# A nanobody on the helix, loop and strand of a YgjP-like protein

The starting design is a nanobody that sits across a helix, a loop and a short strand of its target, a YgjP-like metallopeptidase domain-containing protein from Campylobacterales. The structures are computed rather than measured, and so are the outcomes, which reflect how a prediction model rates each interface.

Target sequence: MRVEYGTETIEFKITRSKKAKNTYITVDRDNGVVVKAPEGVLDDEIASMVKSKAKWIVQKLEEVGSEVEHGEIVTGSRLFYLGKSYYVEIIRQNRKDIEVTFIHSKFKIYTPKHYNQIELNEAIDRFYKQKAEEKITKLVKKFSATMKLYPEYVGFRKSKTKWGSCSQRDRITFNPEVMKLSSSLIEYVVIHELAHIAYKNHSKEFWKLIKKYMSDYTEKEKQLRVFEKKV

Starting nanobody: QVQLVESGGGLVQAGGTLKLSCAASGSISSIDLMAWYRQAPGKQRELVASINIFGDPDYADSVKGRFTISKDNAENTLYLRMNSLKPEDTAVYYCKALRWEGNRFPRYWGQGTQVTVSS

Predicted starting complex, target first:
Amino acid sequence: MRVEYGTETIEFKITRSKKAKNTYITVDRDNGVVVKAPEGVLDDEIASMVKSKAKWIVQKLEEVGSEVEHGEIVTGSRLFYLGKSYYVEIIRQNRKDIEVTFIHSKFKIYTPKHYNQIELNEAIDRFYKQKAEEKITKLVKKFSATMKLYPEYVGFRKSKTKWGSCSQRDRITFNPEVMKLSSSLIEYVVIHELAHIAYKNHSKEFWKLIKKYMSDYTEKEKQLRVFEKKV
Amino acid sequence: QVQLVESGGGLVQAGGTLKLSCAASGSISSIDLMAWYRQAPGKQRELVASINIFGDPDYADSVKGRFTISKDNAENTLYLRMNSLKPEDTAVYYCKALRWEGNRFPRYWGQGTQVTVSS
């Protein structure tokens, strides 16, 4: 939906929830303008509220725009993939959706003529998730058999603080951004999470198990800390 | 889905030999782990032996040296050769498989076959 405010056009999405008691507006880098409303609130009522808050919304969009400039992806940007940093080329076309491809050691990102950085980052996130699903599934099958430790479930969820996790019920979740790591570090992350099937804490026994299947694990831990400073 | 059918159970004298079979409804070359479990009356089901996709076996301490697990990918069949049988080996023996299916390792069980070892 959209509303007019002076020379500005404010585009927004509406999300209805039976748990919501009030209508509220969020503005963030990844989602843009989102209105969360109770189920009974009409679209016209929401549009009137957005218009009444238009000054604040425009100001928040400018603030978020400044923040995005520090992480903006354009032709000449670089993205990590499998431990290396690669050139990004943005190619504008007559198309509806953003397509992220990796070919000949660079990223080619095909875009509509008009797009925003939120849409672009979402497309990049989908690329990393797809690649993680492909690579991690193969590694989990391989190392599950080798280590004789079989997870109940494997999922993928982006995280700011973790490369992976393992629940008490052996449900393992990987951060799709593991695809930025080198292949050997990705293997280490997989072995680490599988070892949690046997030992839920970082006990002496846990590290003994890790060492059995990756004898240079201390070097891998060091490499991860160095890489985390780069991203 | 994987269907498993056990056979080869029966009555045998102590010290005797028995060979159990578990026929699978599809190719076992894609099954990540196959195993034999047993359950004696009044006891919990326990692992007897397992074999992974690489053919690496594992055994419970109580059966090491007496039992041999193997699989035949061409026949889609898991085996358990049981030598030097003892009365305490008397149980219903179950076949188990687990196979990667998307993002899970679902577990599949057979119906079981009775093994009775007389003194």
């Amino acid at each position: 939906m959209r509303v007019e405010y002076g020379t500005e056009t404010i585009e927004f999405k509406i999300t209805r929830s039976k748990k919501a008691k009030n209508t509220y507006i969020t503005v963030d880098r990844d989602n843009g303008v989102v209105v969360k409303a109770p189920e009974g609130v009409l679209d016209d009522e929401i549009a009137s509220m957005v218009k009444s808050k238009a000054k604040w919304i425009v100001q928040k969009l400018e603030e978020v725009g400044s923040e995005v400039e520090h992480g903006e992806i354009v032709t000449g940007s670089r993205l990590f993939y499998l431990g290396k940093s690669y050139y990004v080329e943005i190619i504008r076309q007559n198309r509806k959706d953003i397509e992220v491809t990796f070919i000949h050691s660079k990223f080619k990102i095909y875009t509509p003529k008009h797009y925003n950085q939120i849409e672009l980052n979402e497309a990049i996130d989908r690329f990393y998730k797809q690649k993680a699903e492909e690579k991690i599934t193969k590694l989990v099958k391989k190392f599950s058999a080798t280590m004789k430790l079989y997870p109940e479930y494997v999922g993928f969820r982006k995280s700011k603080t973790k490369w992976g996790s393992c629940s008490q019920r052996d449900r393992i979740t990987f951060n799709p951004e593991v695809m930025k790591l080198s292949s050997s570090l990705i293997e280490y992350v997989v072995i680490h999470e599988l070892a949690h099937i046997a030992y839920k804490n970082h006990s002496k026994e846990f590290w003994k198990l890790i060492k059995k299947y990756m004898s240079d694990y201390t070097e891998k831990e060091k490499q991860l800390r160095v890489f985390e400073k780069k991203v | 889905q994987v269907q498993l059918v056990e056979s080869g159970g029966g009555l045998v004298q102590a010290g005797g030999t028995l060979k159990l079979s578990c026929a699978a409804s599809g190719s076992i070359s894609s099954i990540d782990l196959m195993a034999w479990y047993r359950q004696a009356p009044g006891k919990q089901r326990e692992l007897v032996a397992s074999i992974n996709i690489f053919g690496d076996p594992d055994y419970a301490d109580s059966v090491k040296g007496r039992f041999t697990i193997s699989k035949d990918n061409a026949e889609n069949t898991l085996y358990l050769r049981m030598n030097s049988l003892k009365p305490e080996d008397t149980a219903v023996y179950y076949c188990k498989a687990l196979r990667w299916e998307g993002n899970r390792f679902p577990r599949y069980w057979g119906q079981g076959t009775q093994v009775t070892v007389s003194s």

Numbering is sequential along each chain and follows no antibody scheme. The target's Tyr150 lies in the loop, where the binder's Leu33 and Leu98 pack against it and Asp32 makes a backbone hydrogen bond to it. From CDR2, Asn52 and Phe54 meet the target's helix at Ala145, while Asp58 forms a salt bridge with target Lys148.

CDR3 covers the rest. Its Trp100 lies between helix and strand, Asn103 pairs backbone to backbone with target Val154, and Phe105 rests on target Ser144, Tyr150 and Pro151. The binder's Arg104 and Arg107 form salt bridges with target Glu152.

## CDR3 along the strand and loop

The first step changes phenylalanine 54 to serine and asparagine 103 to lysine, and the result ranks worse than the start. Phe54 had covered target Ala145, and Asn103 had lain against target Tyr153. The model cannot place the variant with confidence, so there are no new contacts to read. Either substitution could be responsible, and neither is kept.

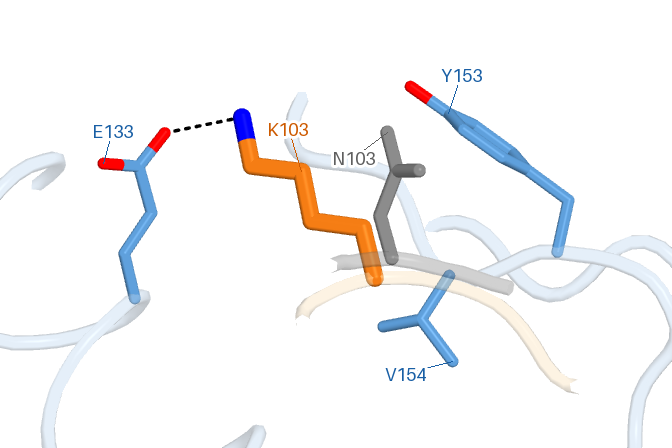
Asparagine 103 to lysine beside target Glu133, Tyr153 and Val154, with the old side chain in gray, the new one in orange and the target's residues in blue. Here and below, any dashes link polar atoms that lie close in one sampled model; the discussion ignores those that don't recur across predictions.

Changing phenylalanine 105 to tyrosine is predicted to be beneficial. The ring stays on target Tyr150 and Pro151 but leaves Ser144, and the residue gains a main-chain hydrogen bond with target Glu152. That bond does not involve the added hydroxyl, so the gain may come from a small shift in how CDR3 sits. This becomes the working design.

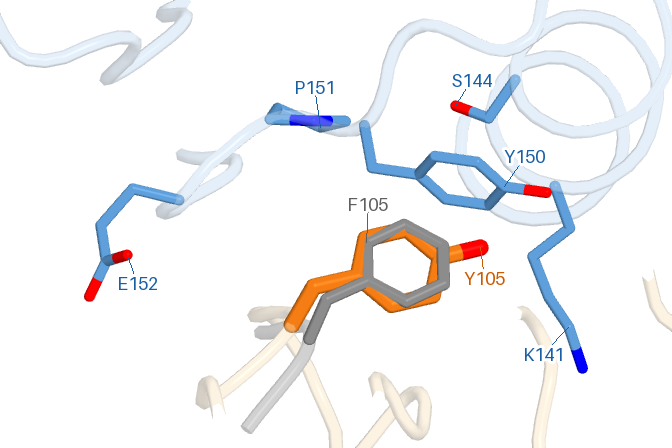
Phenylalanine 105 to tyrosine, with target Ser144, Tyr150, Pro151 and Glu152.

With asparagine 103 to isoleucine, the nanobody is far less likely to bind, by the model. Asparagine had packed against target Tyr153 while pairing with Val154, and no reliable pose survives its replacement. Isoleucine is nonpolar and branches next to the backbone, which may disturb the loop shape needed for that pairing. Asn103 stays.

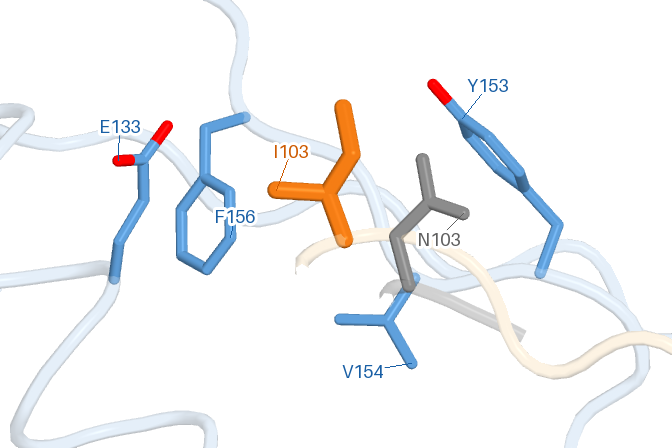
Asparagine 103 to isoleucine near target Tyr153, Val154 and Phe156.

The next step combines asparagine 103 to proline with tyrosine 105 to asparagine, and ranks far worse. The binder's placement becomes uncertain, and the pair is dropped. Proline has no amide hydrogen to offer a neighbouring strand, and asparagine at 105 removes the ring that covered target Tyr150 and Pro151. Both are plausible costs that this step cannot separate.

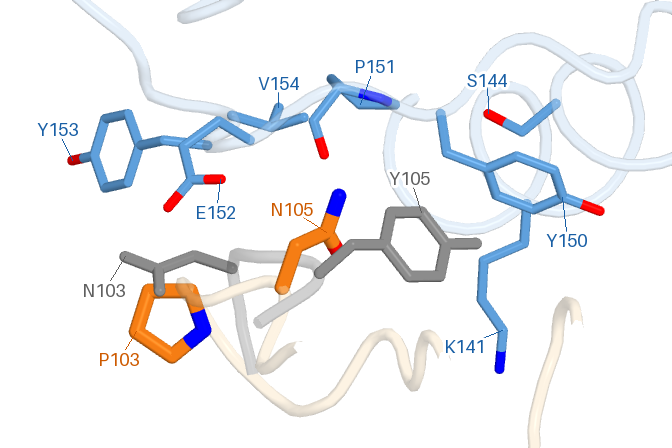
Asparagine 103 to proline and tyrosine 105 to asparagine, laid onto the earlier design's pose beside target Tyr150, Pro151, Tyr153 and Val154.

## Around the target's Ala145 and Tyr150

Together, phenylalanine 54 to leucine and leucine 98 to isoleucine are predicted to be helpful. Each position keeps its target partner, Ala145 for Leu54 and Tyr150 for Ile98, and the binder's Tyr105 now reaches target Ser144. The reshaped hydrophobic side chains may let the surfaces settle more closely, though neither can be credited alone. Both enter the working design.

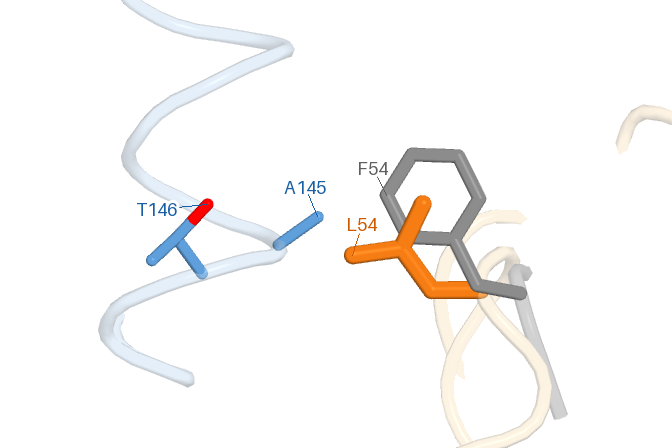
Phenylalanine 54 to leucine beside target Ala145 and Thr146.

Changing aspartate 32 to leucine and arginine 107 to methionine is predicted to be strongly deleterious. In the working design, Arg107 hydrogen-bonds to the backbone of target Tyr150 and Pro151, packs against Tyr150 and Glu152, and pairs with the glutamate's charge. Methionine could replace only the packing. That is a likely cost, but Asp32 also bonded to Tyr150 through the backbone, and the variant gives no trustworthy pose to settle the matter. Both substitutions are discarded.

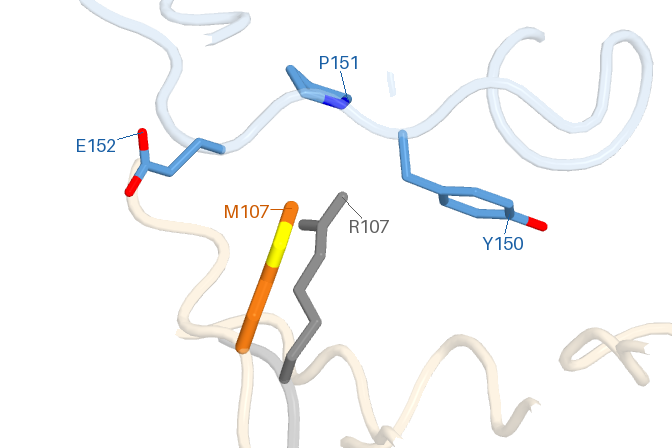
Arginine 107 to methionine, with target Tyr150, Pro151 and Glu152.

Taking tyrosine 105 back to phenylalanine ranks worse. The ring still lies on target Tyr150 and Pro151, but the Ser144 contact and the main-chain bond with Glu152 disappear. Tyrosine has now been preferred to phenylalanine in two backgrounds, and it remains.

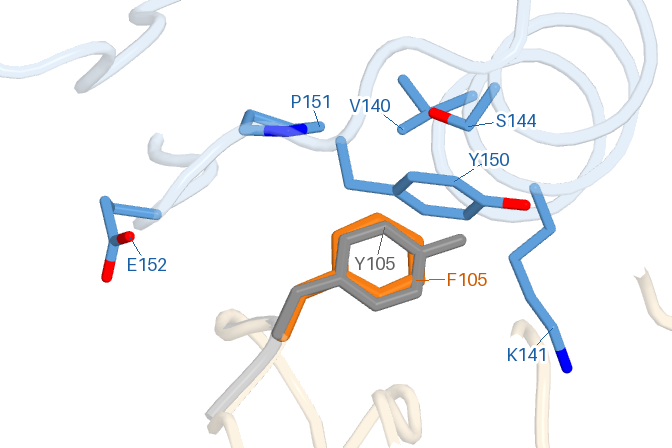
Tyrosine 105 to phenylalanine among target Ser144, Tyr150, Pro151 and Glu152.

In CDR1, leucine 33 to aspartate makes the nanobody more likely to bind, by the model. Leucine only packed against target Tyr150, whereas aspartate packs and also hydrogen-bonds to it, a sensible match for a ring that carries a hydroxyl. CDR2 also gathers around target Lys148, with new hydrogen bonds from Ser50 and the Asp56 backbone and packing from Asn52.

Meanwhile the binder's Arg104 no longer sits near the like charge of target Arg171. These changes apparently outweigh the loss of Leu54's contact with Ala145 and of Tyr105's main-chain bond with Glu152. Asp33 is carried forward.

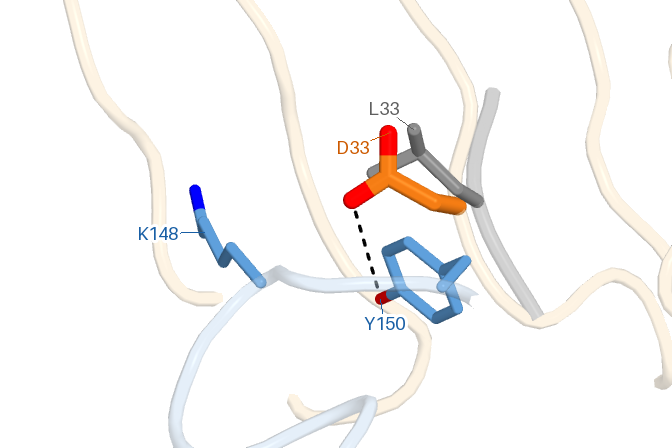
Leucine 33 to aspartate beside target Lys148 and Tyr150.

## The strand at Tyr153 and Val154

A step pairing asparagine 103 to phenylalanine with arginine 107 to serine ranks far worse. Phe103 keeps the backbone bond with target Val154 but trades Tyr153 for Glu133 and Phe156. Ser107 makes no lasting contact, so the arginine's hydrogen bonds and salt bridge are gone. The new aromatic packing evidently does not compensate, although each substitution's share is unknown. Neither is kept.

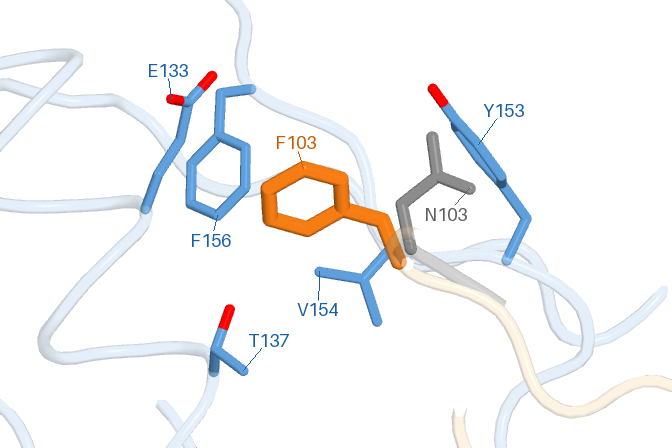
Asparagine 103 to phenylalanine, with target Glu133, Tyr153, Val154 and Phe156.

On its own, asparagine 103 to leucine is predicted to be harmful. The backbone bond with target Val154 survives, but packing against Tyr153 is lost, as is Arg107's packing against Glu152. Taken with the isoleucine result, this suggests that a compact polar side chain suits the strand better than a hydrophobic one. The working design keeps asparagine.

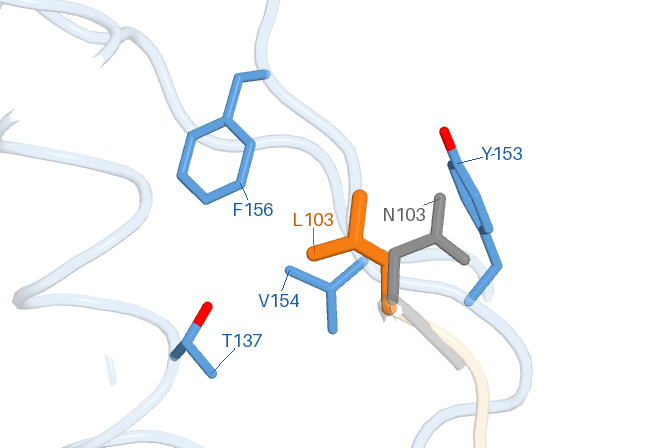
Asparagine 103 to leucine near target Thr137, Tyr153, Val154 and Phe156.

## CDR1 and CDR2 at Lys148 and Tyr150

With aspartate 32 to threonine and aspartate 58 to phenylalanine, the model finds the nanobody less likely to bind. Thr32 keeps the backbone bond to target Tyr150 and adds packing, and Phe58 still touches target Lys148. Elsewhere, Ser50 loses a hydrogen bond to that lysine, Trp100 leaves target Val154, and Tyr105 rearranges its contacts. Removing negative charge near a lysine-bearing surface may be the cost, but neither substitution is isolated. Both aspartates stay.

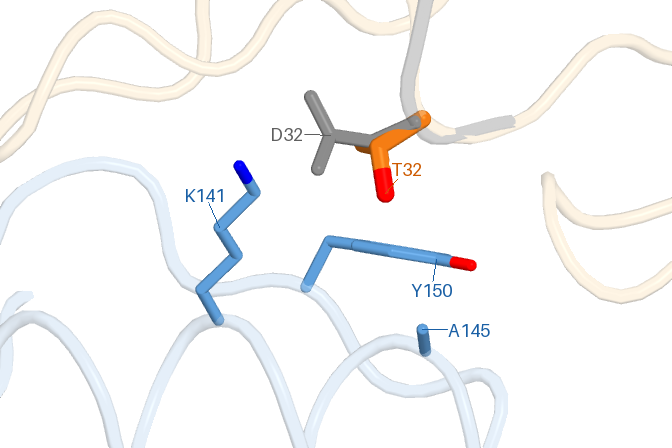
Aspartate 32 to threonine, with target Lys141, Ala145 and Tyr150.

Serine 50 to glycine is predicted to be neutral. The serine's hydrogen bonds to target Lys148 vanish, but the binder's Asp58 recovers its salt bridge with that lysine and Leu54 returns to target Ala145. CDR2 seems to have alternative ways of holding the lysine. With nothing gained, Ser50 is retained.

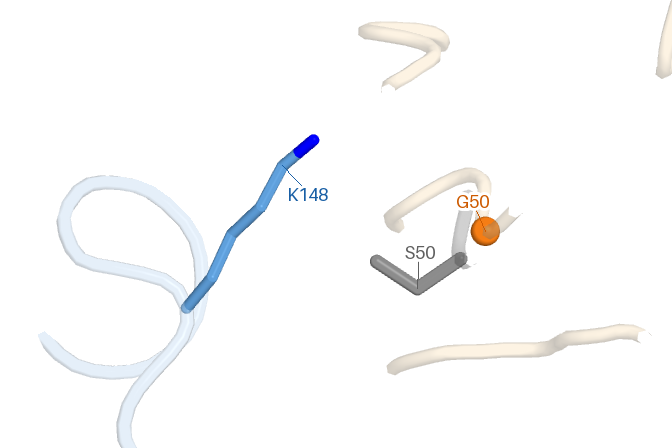
Serine 50 to glycine beside target Lys148.

Changing aspartate 33 to threonine ranks worse. Threonine touches target Tyr150 without hydrogen-bonding to it, and the Lys148 contacts that Ser50, Asn52 and Asp56 gained with Asp33 fall away. Polarity alone appears insufficient here, and the carboxylate's charge or reach probably matters. Asp33 remains.

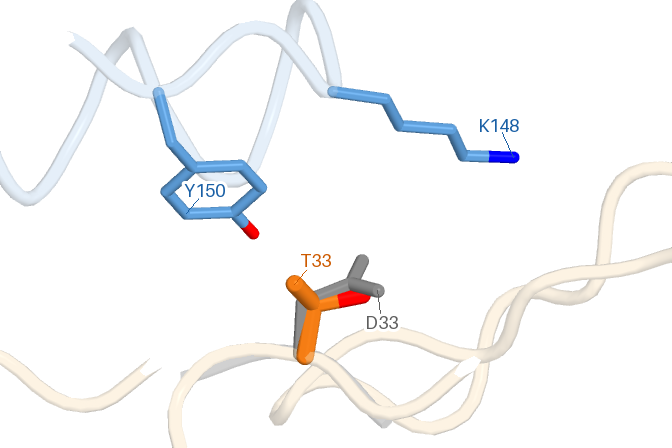
Aspartate 33 to threonine, with target Lys148 and Tyr150.

## The surface between the helix and Pro151

Tyrosine 105 to leucine ranks about the same as the working design. Leucine covers target Tyr150 and Pro151, gives up Ser144 and restores the main-chain bond with Glu152. The binder's Trp100 shifts from target Thr137 toward Vall40's side of the patch, while CDR2 loses some contact with Lys148. An aromatic ring thus seems dispensable, though the contacts do not fully explain why leucine matches tyrosine when phenylalanine fell short. Tyr105 is kept.

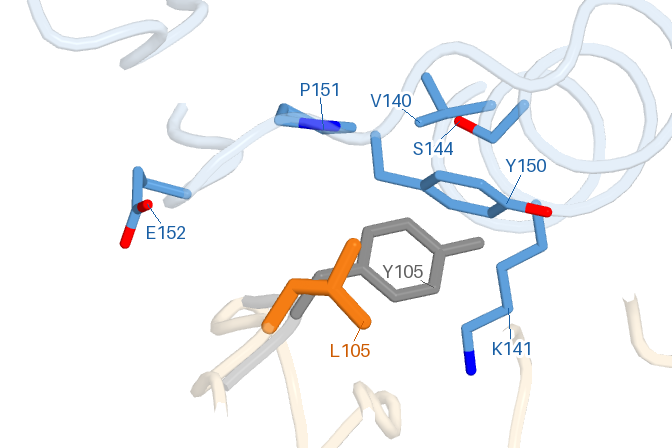
Tyrosine 105 to leucine among target Val140, Ser144, Tyr150 and Pro151.

Tyrosine 105 to arginine is predicted to be severely harmful. Where tyrosine had rested on target Ser144, Tyr150 and Pro151, the model now finds no dependable arrangement. A long, positively charged side chain probably fits poorly on this largely nonpolar patch near target Lys141. The substitution is dropped.

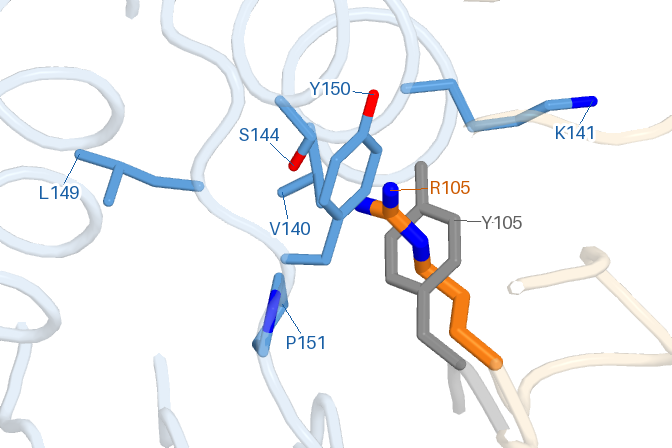
Tyrosine 105 to arginine, laid onto the earlier design's pose beside target Lys141, Ser144, Tyr150 and Pro151.

## The whole interface

The best design carries leucine 33 to aspartate, phenylalanine 54 to leucine, leucine 98 to isoleucine and phenylalanine 105 to tyrosine. It ranks far better than the start, and its interface is predicted with confidence.

Final nanobody: QVQLVESGGGLVQAGGTLKLSCAASGSISSIDDMAWYRQAPGKQRELVASINILGDPDYADSVKGRFTISKDNAENTLYLRMNSLKPEDTAVYYCKAIRWEGNRYPRYWGQGTQVTVSS

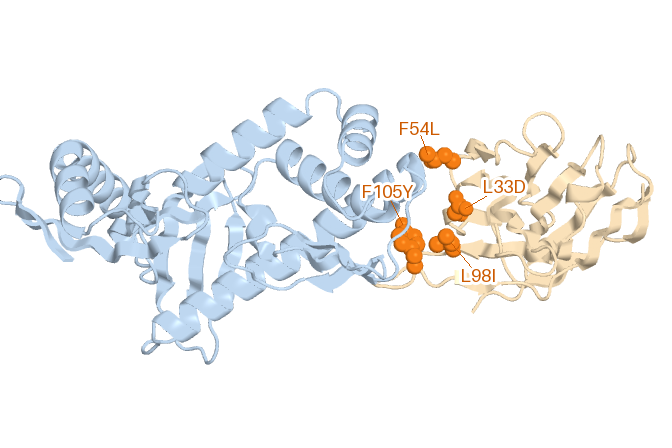
The final complex, with the target in pale blue, the binder in pale orange and the side chains that differ from the start as orange spheres.

The predictions favor a binder that surrounds the target's Tyr150 with both packing and hydrogen bonds. That means aspartate at 33 over leucine or threonine, and tyrosine or leucine at 105. Leu54 and Ile98 are favored as a pair. Along the strand, the model prefers asparagine at 103, with Trp100, never varied here, bridging to the helix. Arg107 appears to anchor the target's loop backbone and Glu152, though it was replaced only alongside other substitutions. Around target Lys148, polar and acidic CDR2 residues seem suitable, and Ser50 is dispensable.

The predictions argue against hydrophobic side chains at 103 and arginine at 105. On the less direct evidence of paired substitutions, they also discourage removing Arg107 or the aspartates at 32 and 58.